Mutating a nanobody against a DnaA-like protein

Target, a DnaA-like protein: MSKVEEFYRRVISIACEVCEVDPIMMFSCKREKYVDARNLVIMNLTMKGYTDTVISELTGLTRQAVNYVRNTFPSKYNRSWMLITYQQQISNELAKD

Starting nanobody, numbered sequentially along the chain: QVQLVESGGGLVRPGGSLRLSCAASGSTISNYILGWYRQAPGKQRELVARIGPIGRTKYADSVKGRFTISRDNAKNAVYLQMNSLKPEDTAVYYCNAYDYVPGVKQYWGQGTQVTVSS

In silico complex, binder last:
């Protein structure tokens, strides 16, 4: 099991918990809460330095979908106190080693 | 690949208590979302309790205040403390873990029977 896969598992599990979304529906539900949770996961993987190709392989999303989120989500994120608060909680947990 | 094995089920009178254990192997569970589900004969499997890596919990309304999920990452185990048991709690209880590489996958134990009867 690679360090990349372990980091992804940690990020997505923490994001599901923080965002209070159903783990089964993490990639199937179209509601904003779930879209935001997935996009926070992608943002954290991007900040770790992973390429769109690696993120696509981890998530099962297309490379184009990953690229779209990377280019568009920061604008929504920076305007949302709720998303910033969620990210603070995710970051705090990721910093624990 | 995570393997899960439940134990601690049995027959208990109404109002009694049981503690279910789930031992995990094949991978460490510290980064997993873990849960307990139950299935009574002729009914759908339903969520009982879930716990994430941070330690936040979610419970079915029918068990709130009576059941407590916990995890012990050092022992690679998850537990369900069941108090004030009712006949309606009679079911096979399954330990469960969620994985996301790639997509969504669930690992299940074989189950342990809990019977609450006079």
């Amino acid at each position: 099991m690679s360090k990349v896969e372990e980091f992804y598992r940690r990020v997505i599990s923490i994001a599901c918990e923080v965002c209070e979304v159903d783990p089964i529906m993490m990639f199937s539900c179209k509601r904003e809460k779930y879209v935001d949770a997935r996009n926070l996961v992608i943002m954290n993987l991007t900040m770790k330095g992973y390429t769109d190709t690696v993120i696509s392989e981890l998530t099962g999303l297309t490379r184009q979908a990953v690229n779209y989120v990377r280019n568009t989500f920061p604008s929504k994120y920076n305007r949302s106190w709720m998303l910033i608060t969620y990210q603070q909680q995710i970051s705090n947990e990721l910093a624990k080693d | 690949q995570v393997q899960l094995v439940e134990s601690g089920g049995g027959l208990v009178r109404p109002g009694g208590s049981l503690r279910l254990s789930c031992a995990a192997s094949g991978s460490t569970i510290s980064n997993y979302i873990l849960g307990w589900y139950r299935q009574a004969p002729g009914k759908q499997r339903e969520l009982v309790a879930r716990i994430g890596p941070i330690g936040r919990t979610k419970y079915a309304d029918s068990v709130k205040g009576r059941f407590t999920i916990s995890r012990d990452n050092a022992k690679n185990a998850v537990y369900l403390q069941m108090n004030s048991l009712k006949p309606e709690d009679t079911a096979v209880y399954y330990c469960n873990a969620y994985d996301y590489v790639p997509g969504v996958k669930q690992y299940w134990g074989q189950g342990t029977q809990v019977t609450v009867s006079s």

All structures and binding effects here are computational predictions, not measurements.

1. The first mutant is Y32->F/G55->N/Y98->R. In the starting nanobody, our baseline, Y32 rests on target R9, G55 makes a backbone hydrogen bond to target E17, and Y98 touches target P23 and I24. Here's the takeaway: predicted binding deteriorates sharply. No reliable pose emerges, so contacts cannot tell us which mutation is responsible.

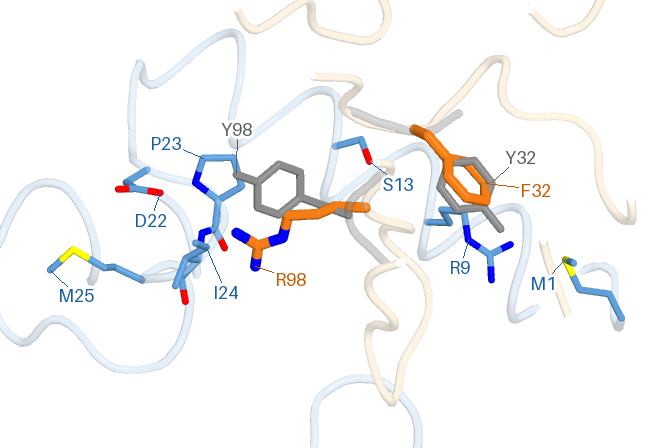
Y98->R and Y32->F are overlaid on the earlier pose near target R9, P23 and I24, with old side chains gray, new ones orange and target residues blue. Each close-up shows one of several predicted models, with close polar atoms joined by dashes; the text goes by what most predictions agree on, which may be fewer bonds.

2. V101->Y changes a CDR3 residue that touches target E5 and Y8. The predicted effect on binding is favorable, and this becomes the baseline. Tyrosine keeps both contacts, reaches target E57 and L58, and hydrogen-bonds to E57. That extra reach may explain the gain over valine.

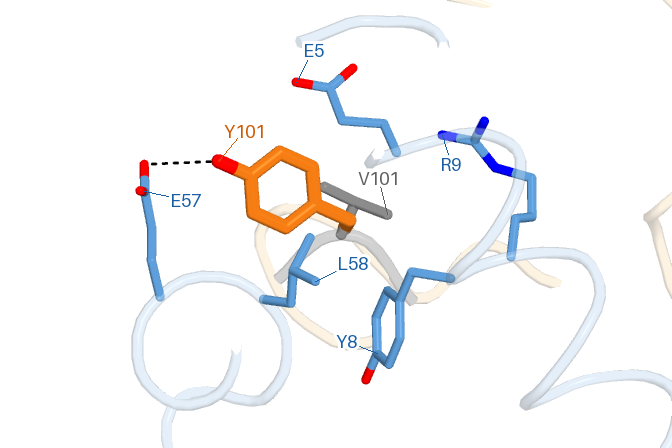
V101->Y is shown with target E5, Y8, E57 and L58.

3. P53->V/Y100->F alters CDR2's P53, against target S13 and I14, and CDR3's Y100, which touches target I12 and P23 and hydrogen-bonds to the P23 backbone. The mutant is modelled as affinity-preserving, and the baseline stays. V53 adds a backbone hydrogen bond to target E17. F100 loses its hydrogen bond but adds target S13, C16 and M26, so gains and losses may cancel.

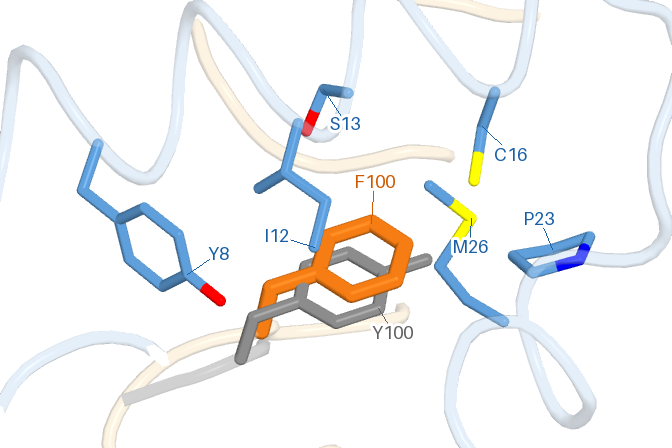
Y100->F is shown among target I12, S13, C16, P23 and M26.

4. R56->S shortens a CDR2 residue that lies against target E17, bonds to it through the backbone, and hydrogen-bonds to target Q89. Predicted affinity falls steeply. Serine keeps the E17 contacts and even adds a hydrogen bond there, but loses Q89, suggesting that arginine's length matters.

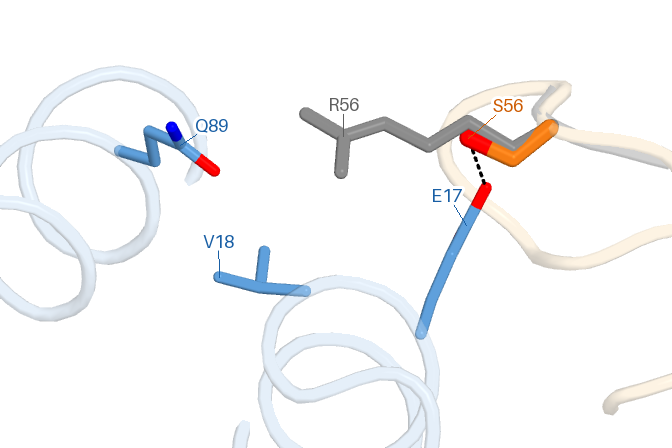
R56->S appears beside target E17, V18 and Q89.

5. G52->I/I54->V/G55->L reshapes CDR2. G52 grazes target E17, I54 touches target I14, E17 and E93, and both I54 and G55 make backbone hydrogen bonds to E17. Computed binding deteriorates badly. The pose shifts, I52 meets target P23, both bonds vanish, and binder N31 loses target R10 and S13. Bulky replacements for glycine may distort the turn, though no mutation is isolated.

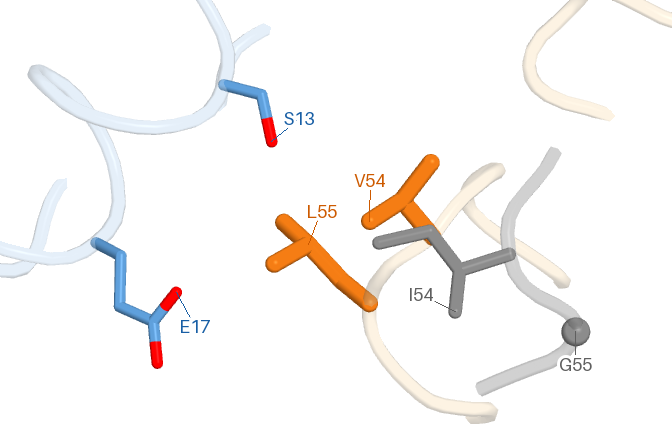
I54->V and G55->L appear near target S13 and E17, with the old binder overlaid on the new pose.

6. P53->V/Y98->L/Y100->F repeats mutant 3 and also changes Y98, which sits on target P23 and I24. The expected effect on binding is favorable, and all three mutations enter the baseline. V53 and F100 make the contacts seen before, and L98 keeps tyrosine's partners. Comparison with mutant 3 credits leucine in this background: perhaps a smaller aliphatic group fits this nonpolar target loop better.

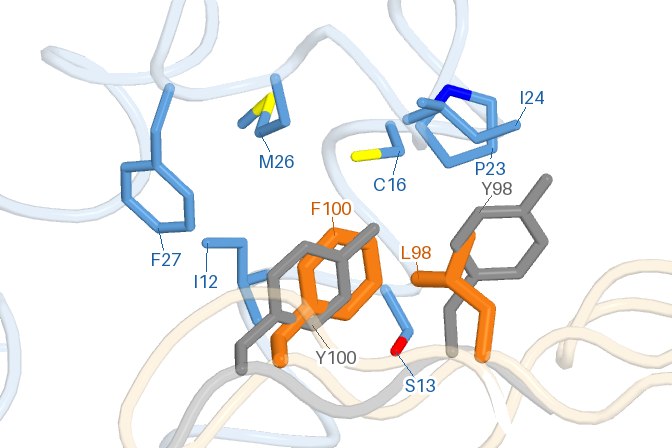
Y100->F and Y98->L are shown with target I12, C16, P23, I24 and M26.

7. Consider N31->I/V104->A/Q106->E. CDR1's N31 hydrogen-bonds to target E6 and S13 and touches R9 and R10, while V104 brushes target P23, I24 and F27, and Q106 rests on I24. The mutant is predicted to be strongly affinity-lowering. I31 retains only R9, A104 touches F27, and E106 stays on I24. Losing asparagine's hydrogen bonds is one plausible cause.

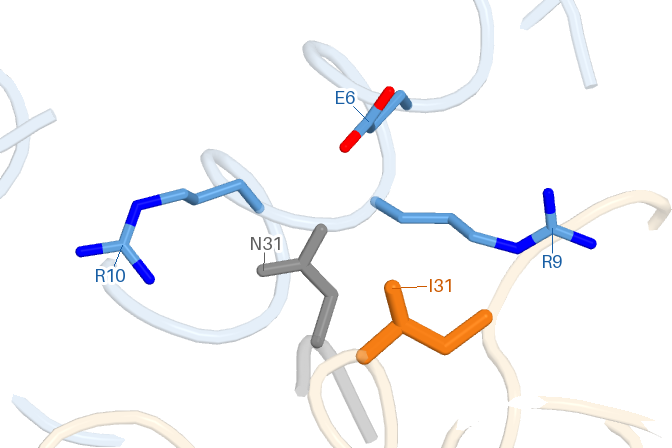
N31->I is drawn with target E6, R9 and R10.

8. G52->A/F100->Q/Y101->Q changes the glycine near target E17 and two aromatics. F100 covers target I12, S13, C16, P23 and M26, and Y101 contacts target E5, Y8, R9 and L58. Modelled affinity drops greatly. There is no dependable pose to inspect, but polar glutamine may be a poor cover for the largely hydrophobic patch beneath F100.

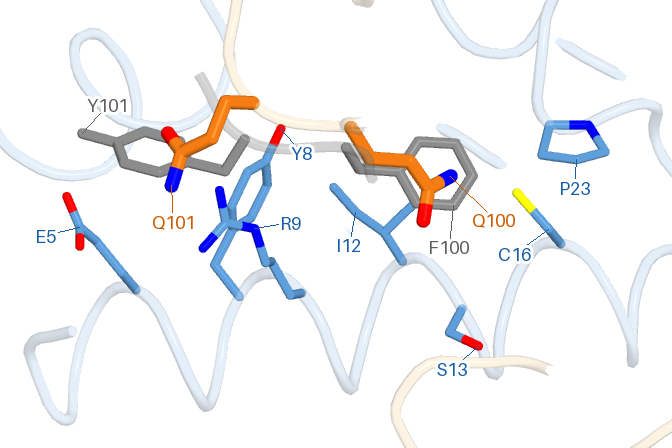
F100->Q and Y101->Q appear with target Y8, R9, I12 and P23.

9. F100->P/V104->F removes the ring from that patch and enlarges V104, which only skims target P23, I24 and F27. The takeaway: predicted binding holds steady, and the baseline stays. P100 touches just target R9 and I12, while F104 takes up I12, C16, P23, M26 and F27. One phenylalanine apparently stands in for the other.

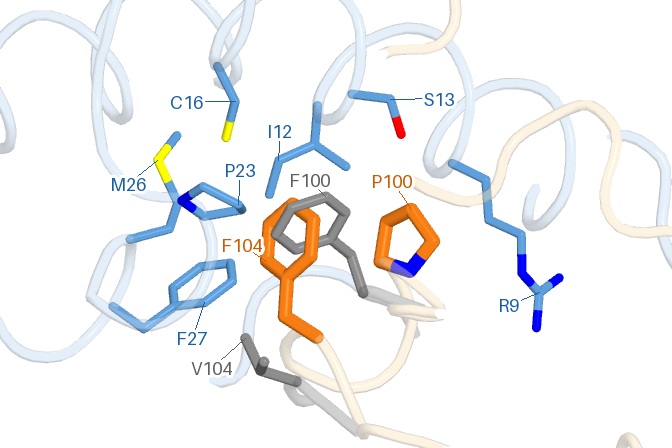
F100->P and V104->F are shown with target I12, C16, P23, M26 and F27.

10. I54->R/F100->Y/Y101->M alters the residues on target I14, E17 and E93, on the hydrophobic patch, and around target Y8, respectively. The computed effect on binding is highly unfavorable. No trustworthy pose results, leaving the cause unresolved.

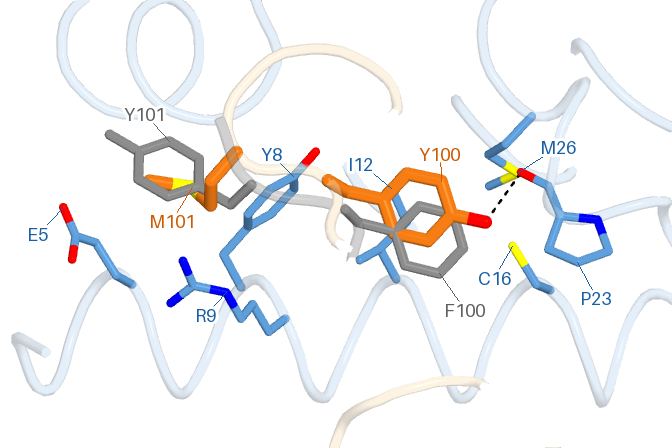
F100->Y and Y101->M appear with target E5, Y8, I12 and P23.

11. N31->I/I54->V/F100->Y changes the asparagine bonded to target E6 and S13, the isoleucine bonded to target E17, and the ring on the patch. The mutant is modelled as severely affinity-lowering. On the target, I31 touches only M1, V54 only I14, and Y100 only I12 and P23. Binder positions 53 to 55 all lose their backbone bonds to E17, which probably contributes despite a new salt bridge from R56 to target E93.

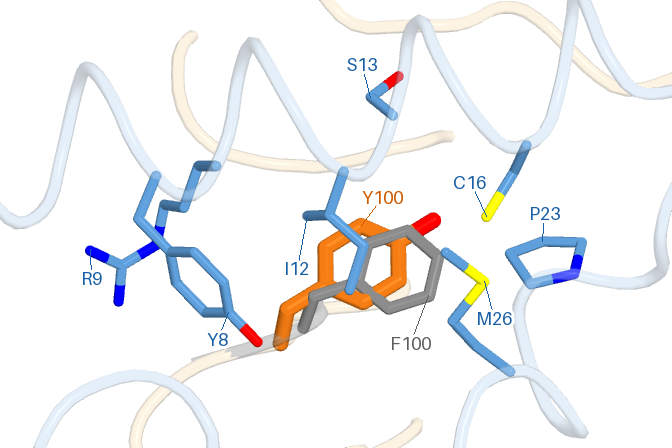
F100->Y is drawn among target I12, C16, P23 and M26.

12. L98->F/D99->E enlarges L98, on target P23 and I24, and D99, which forms a salt bridge with target R9. Predicted affinity is maintained, and the baseline stays. F98 keeps both partners and E99 keeps the bridge, probably because each preserves its position's chemical character.

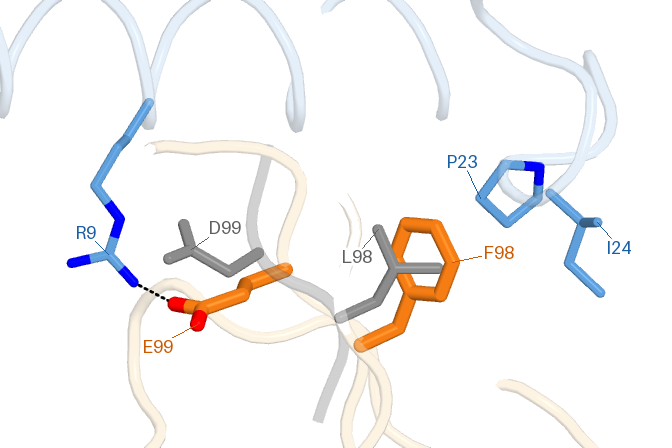
L98->F and D99->E appear beside target R9, P23 and I24.

13. L98->I/Q106->A changes two residues touching target I24, with L98 also on target P23. Expected binding holds steady, so neither mutation is kept. I98 retains both contacts, whereas A106 scarcely reaches I24, suggesting that glutamine's contact is dispensable.

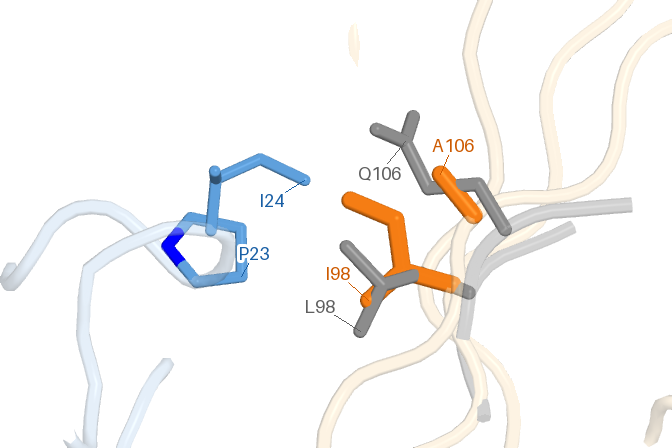
L98->I and Q106->A are shown with target P23 and I24.

14. G55->R/Q106->W puts large side chains on the glycine bonded to target E17 and at the position resting on target I24. The predicted effect on binding is very unfavorable. W106 still touches I24, but R55 loses the backbone bond. The turn may need glycine's conformational freedom, although tryptophan could share the blame.

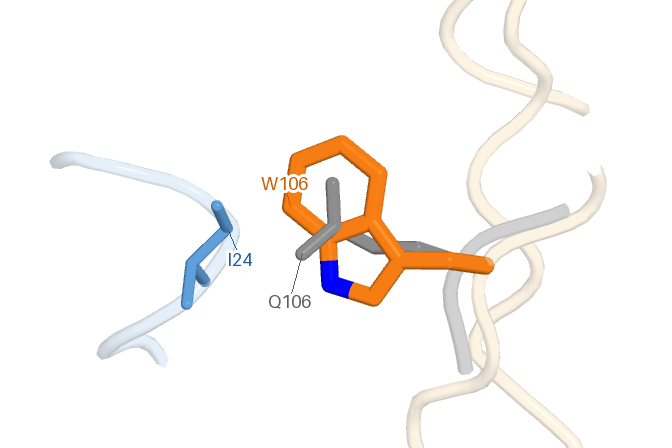
Q106->W is drawn beside target I24.

15. L98->I/Y101->I changes L98, on target P23 and I24, and Y101, which touches target E5, Y8, R9 and L58 and makes a backbone bond to R9. The mutant is computed to be affinity-enhancing and becomes the baseline. I98 keeps its partners, and I101 gives up L58 and the bond. Meanwhile F100 gains a backbone bond to target Y8, and binder Y32 and I33 pick up target R9 and S13. Mutant 13 hints, without proving, that position 101 is responsible, perhaps by letting neighboring residues settle closer.

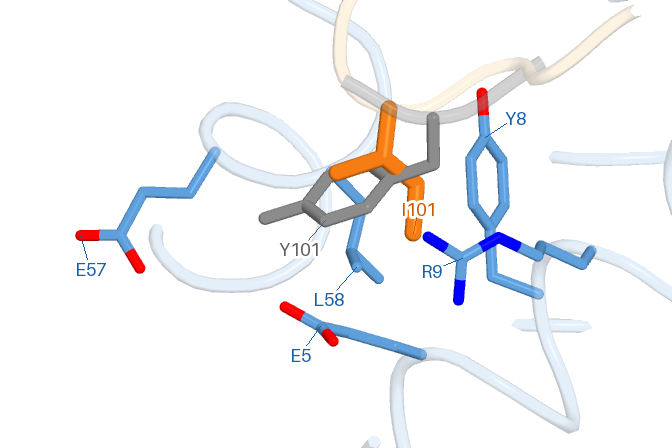
Y101->I appears with target E5, Y8, R9 and L58.

16. In R50->G/F100->Y/P102->D, the original R50 forms a salt bridge with target D22 and touches P23, F100 covers the patch, and P102 skims target E57 to G60. Predicted affinity decreases. Neither G50 nor D102 holds a stable contact, binder G103 loses its backbone bond with target T59, and Y100 bonds to target P23 instead of Y8. Any of these changes could contribute.

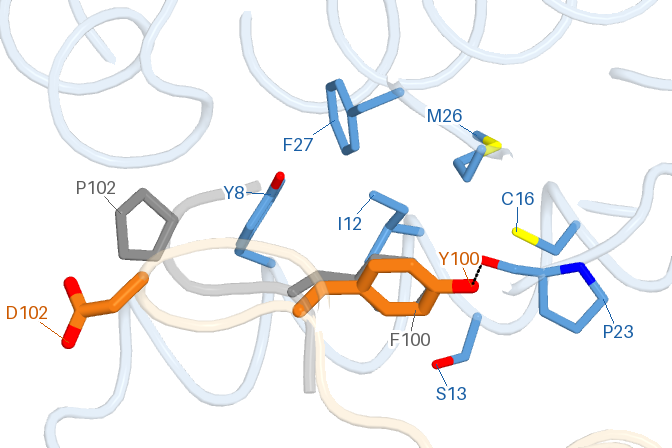
F100->Y and P102->D are shown with target Y8, I12, P23, M26 and F27.

17. I98->Y/F100->Y/Q106->E changes I98, on target P23 and I24, F100, on the patch, and Q106, on I24. Here modelled binding deteriorates. Positions 98 and 106 keep their partners, while Y100 loses target C16, gains F27 and bonds to the P23 backbone. The contacts give no clear cause, though mutants 3 and 6 also argue against tyrosine at 98.

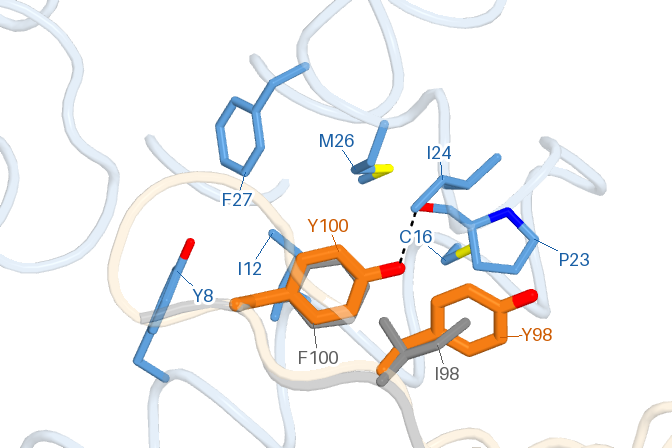
F100->Y and I98->Y appear with target C16, P23, I24 and F27.

18. G52->T/I54->L alters the glycine grazing target E17 and the isoleucine on target I14, E17 and E93. The expected effect on binding is unfavorable. T52 hydrogen-bonds to E17 and L54 keeps all three partners, but binder positions 53 and 54 lose their backbone bonds to E17. New side-chain bonds apparently fail to compensate.

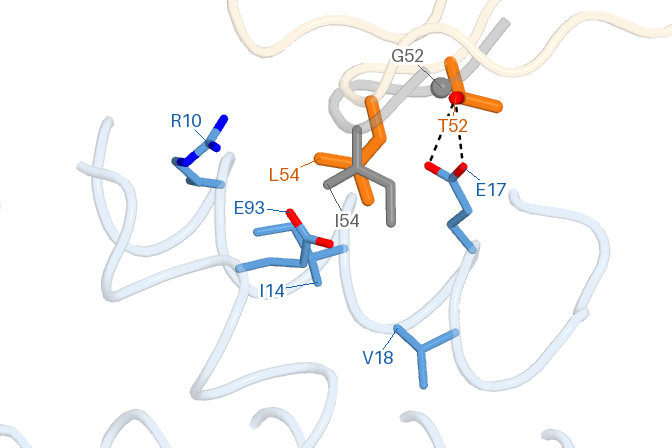
I54->L and G52->T are drawn with target I14, E17 and E93.

The best design overall is mutant 15, which carries P53->V/Y98->I/Y100->F/V101->I relative to the start. Its interface is modelled with confidence, and its predicted binding is far better than the starting nanobody's.

Final sequence: QVQLVESGGGLVRPGGSLRLSCAASGSTISNYILGWYRQAPGKQRELVARIGVIGRTKYADSVKGRFTISRDNAKNAVYLQMNSLKPEDTAVYYCNAIDFIPGVKQYWGQGTQVTVSS

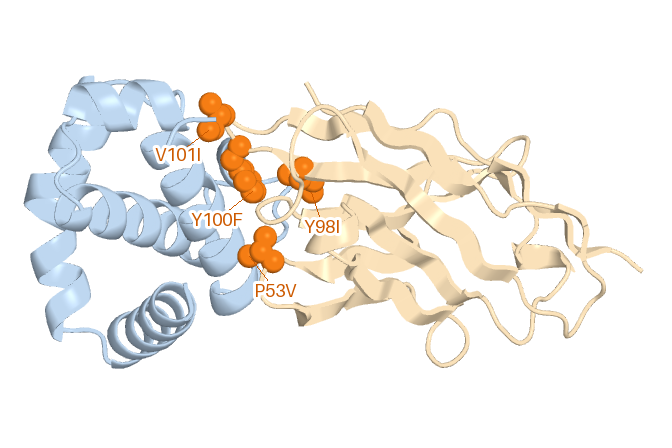
The final complex shows the target in pale blue and the binder in pale orange, with mutated side chains as orange spheres.

What does this target want from a binder? The predictions favor a CDR2 turn whose backbone, at positions 53 to 56, hydrogen-bonds to target E17. That means glycines at 52 and 55, nonpolar valine and isoleucine at 53 and 54 against target I14, and a long arginine at 56 reaching target Q89.

In CDR3, they favor an aliphatic residue over tyrosine at 98, on target P23 and I24, though phenylalanine appears tolerated. They also favor isoleucine at 101 and a phenylalanine on the target's I12, C16, P23 and M26 patch, supplied from position 100 or, with proline there, from 104. Around this core, the best design keeps polar N31, an acid at 99 for target R9, and R50 for target D22.

The predictions argue against shortening R56 to serine and, on the evidence of combined mutations, against crowding the CDR2 glycines, making position 31 hydrophobic, or leaving the target's hydrophobic patch without a nonpolar ring.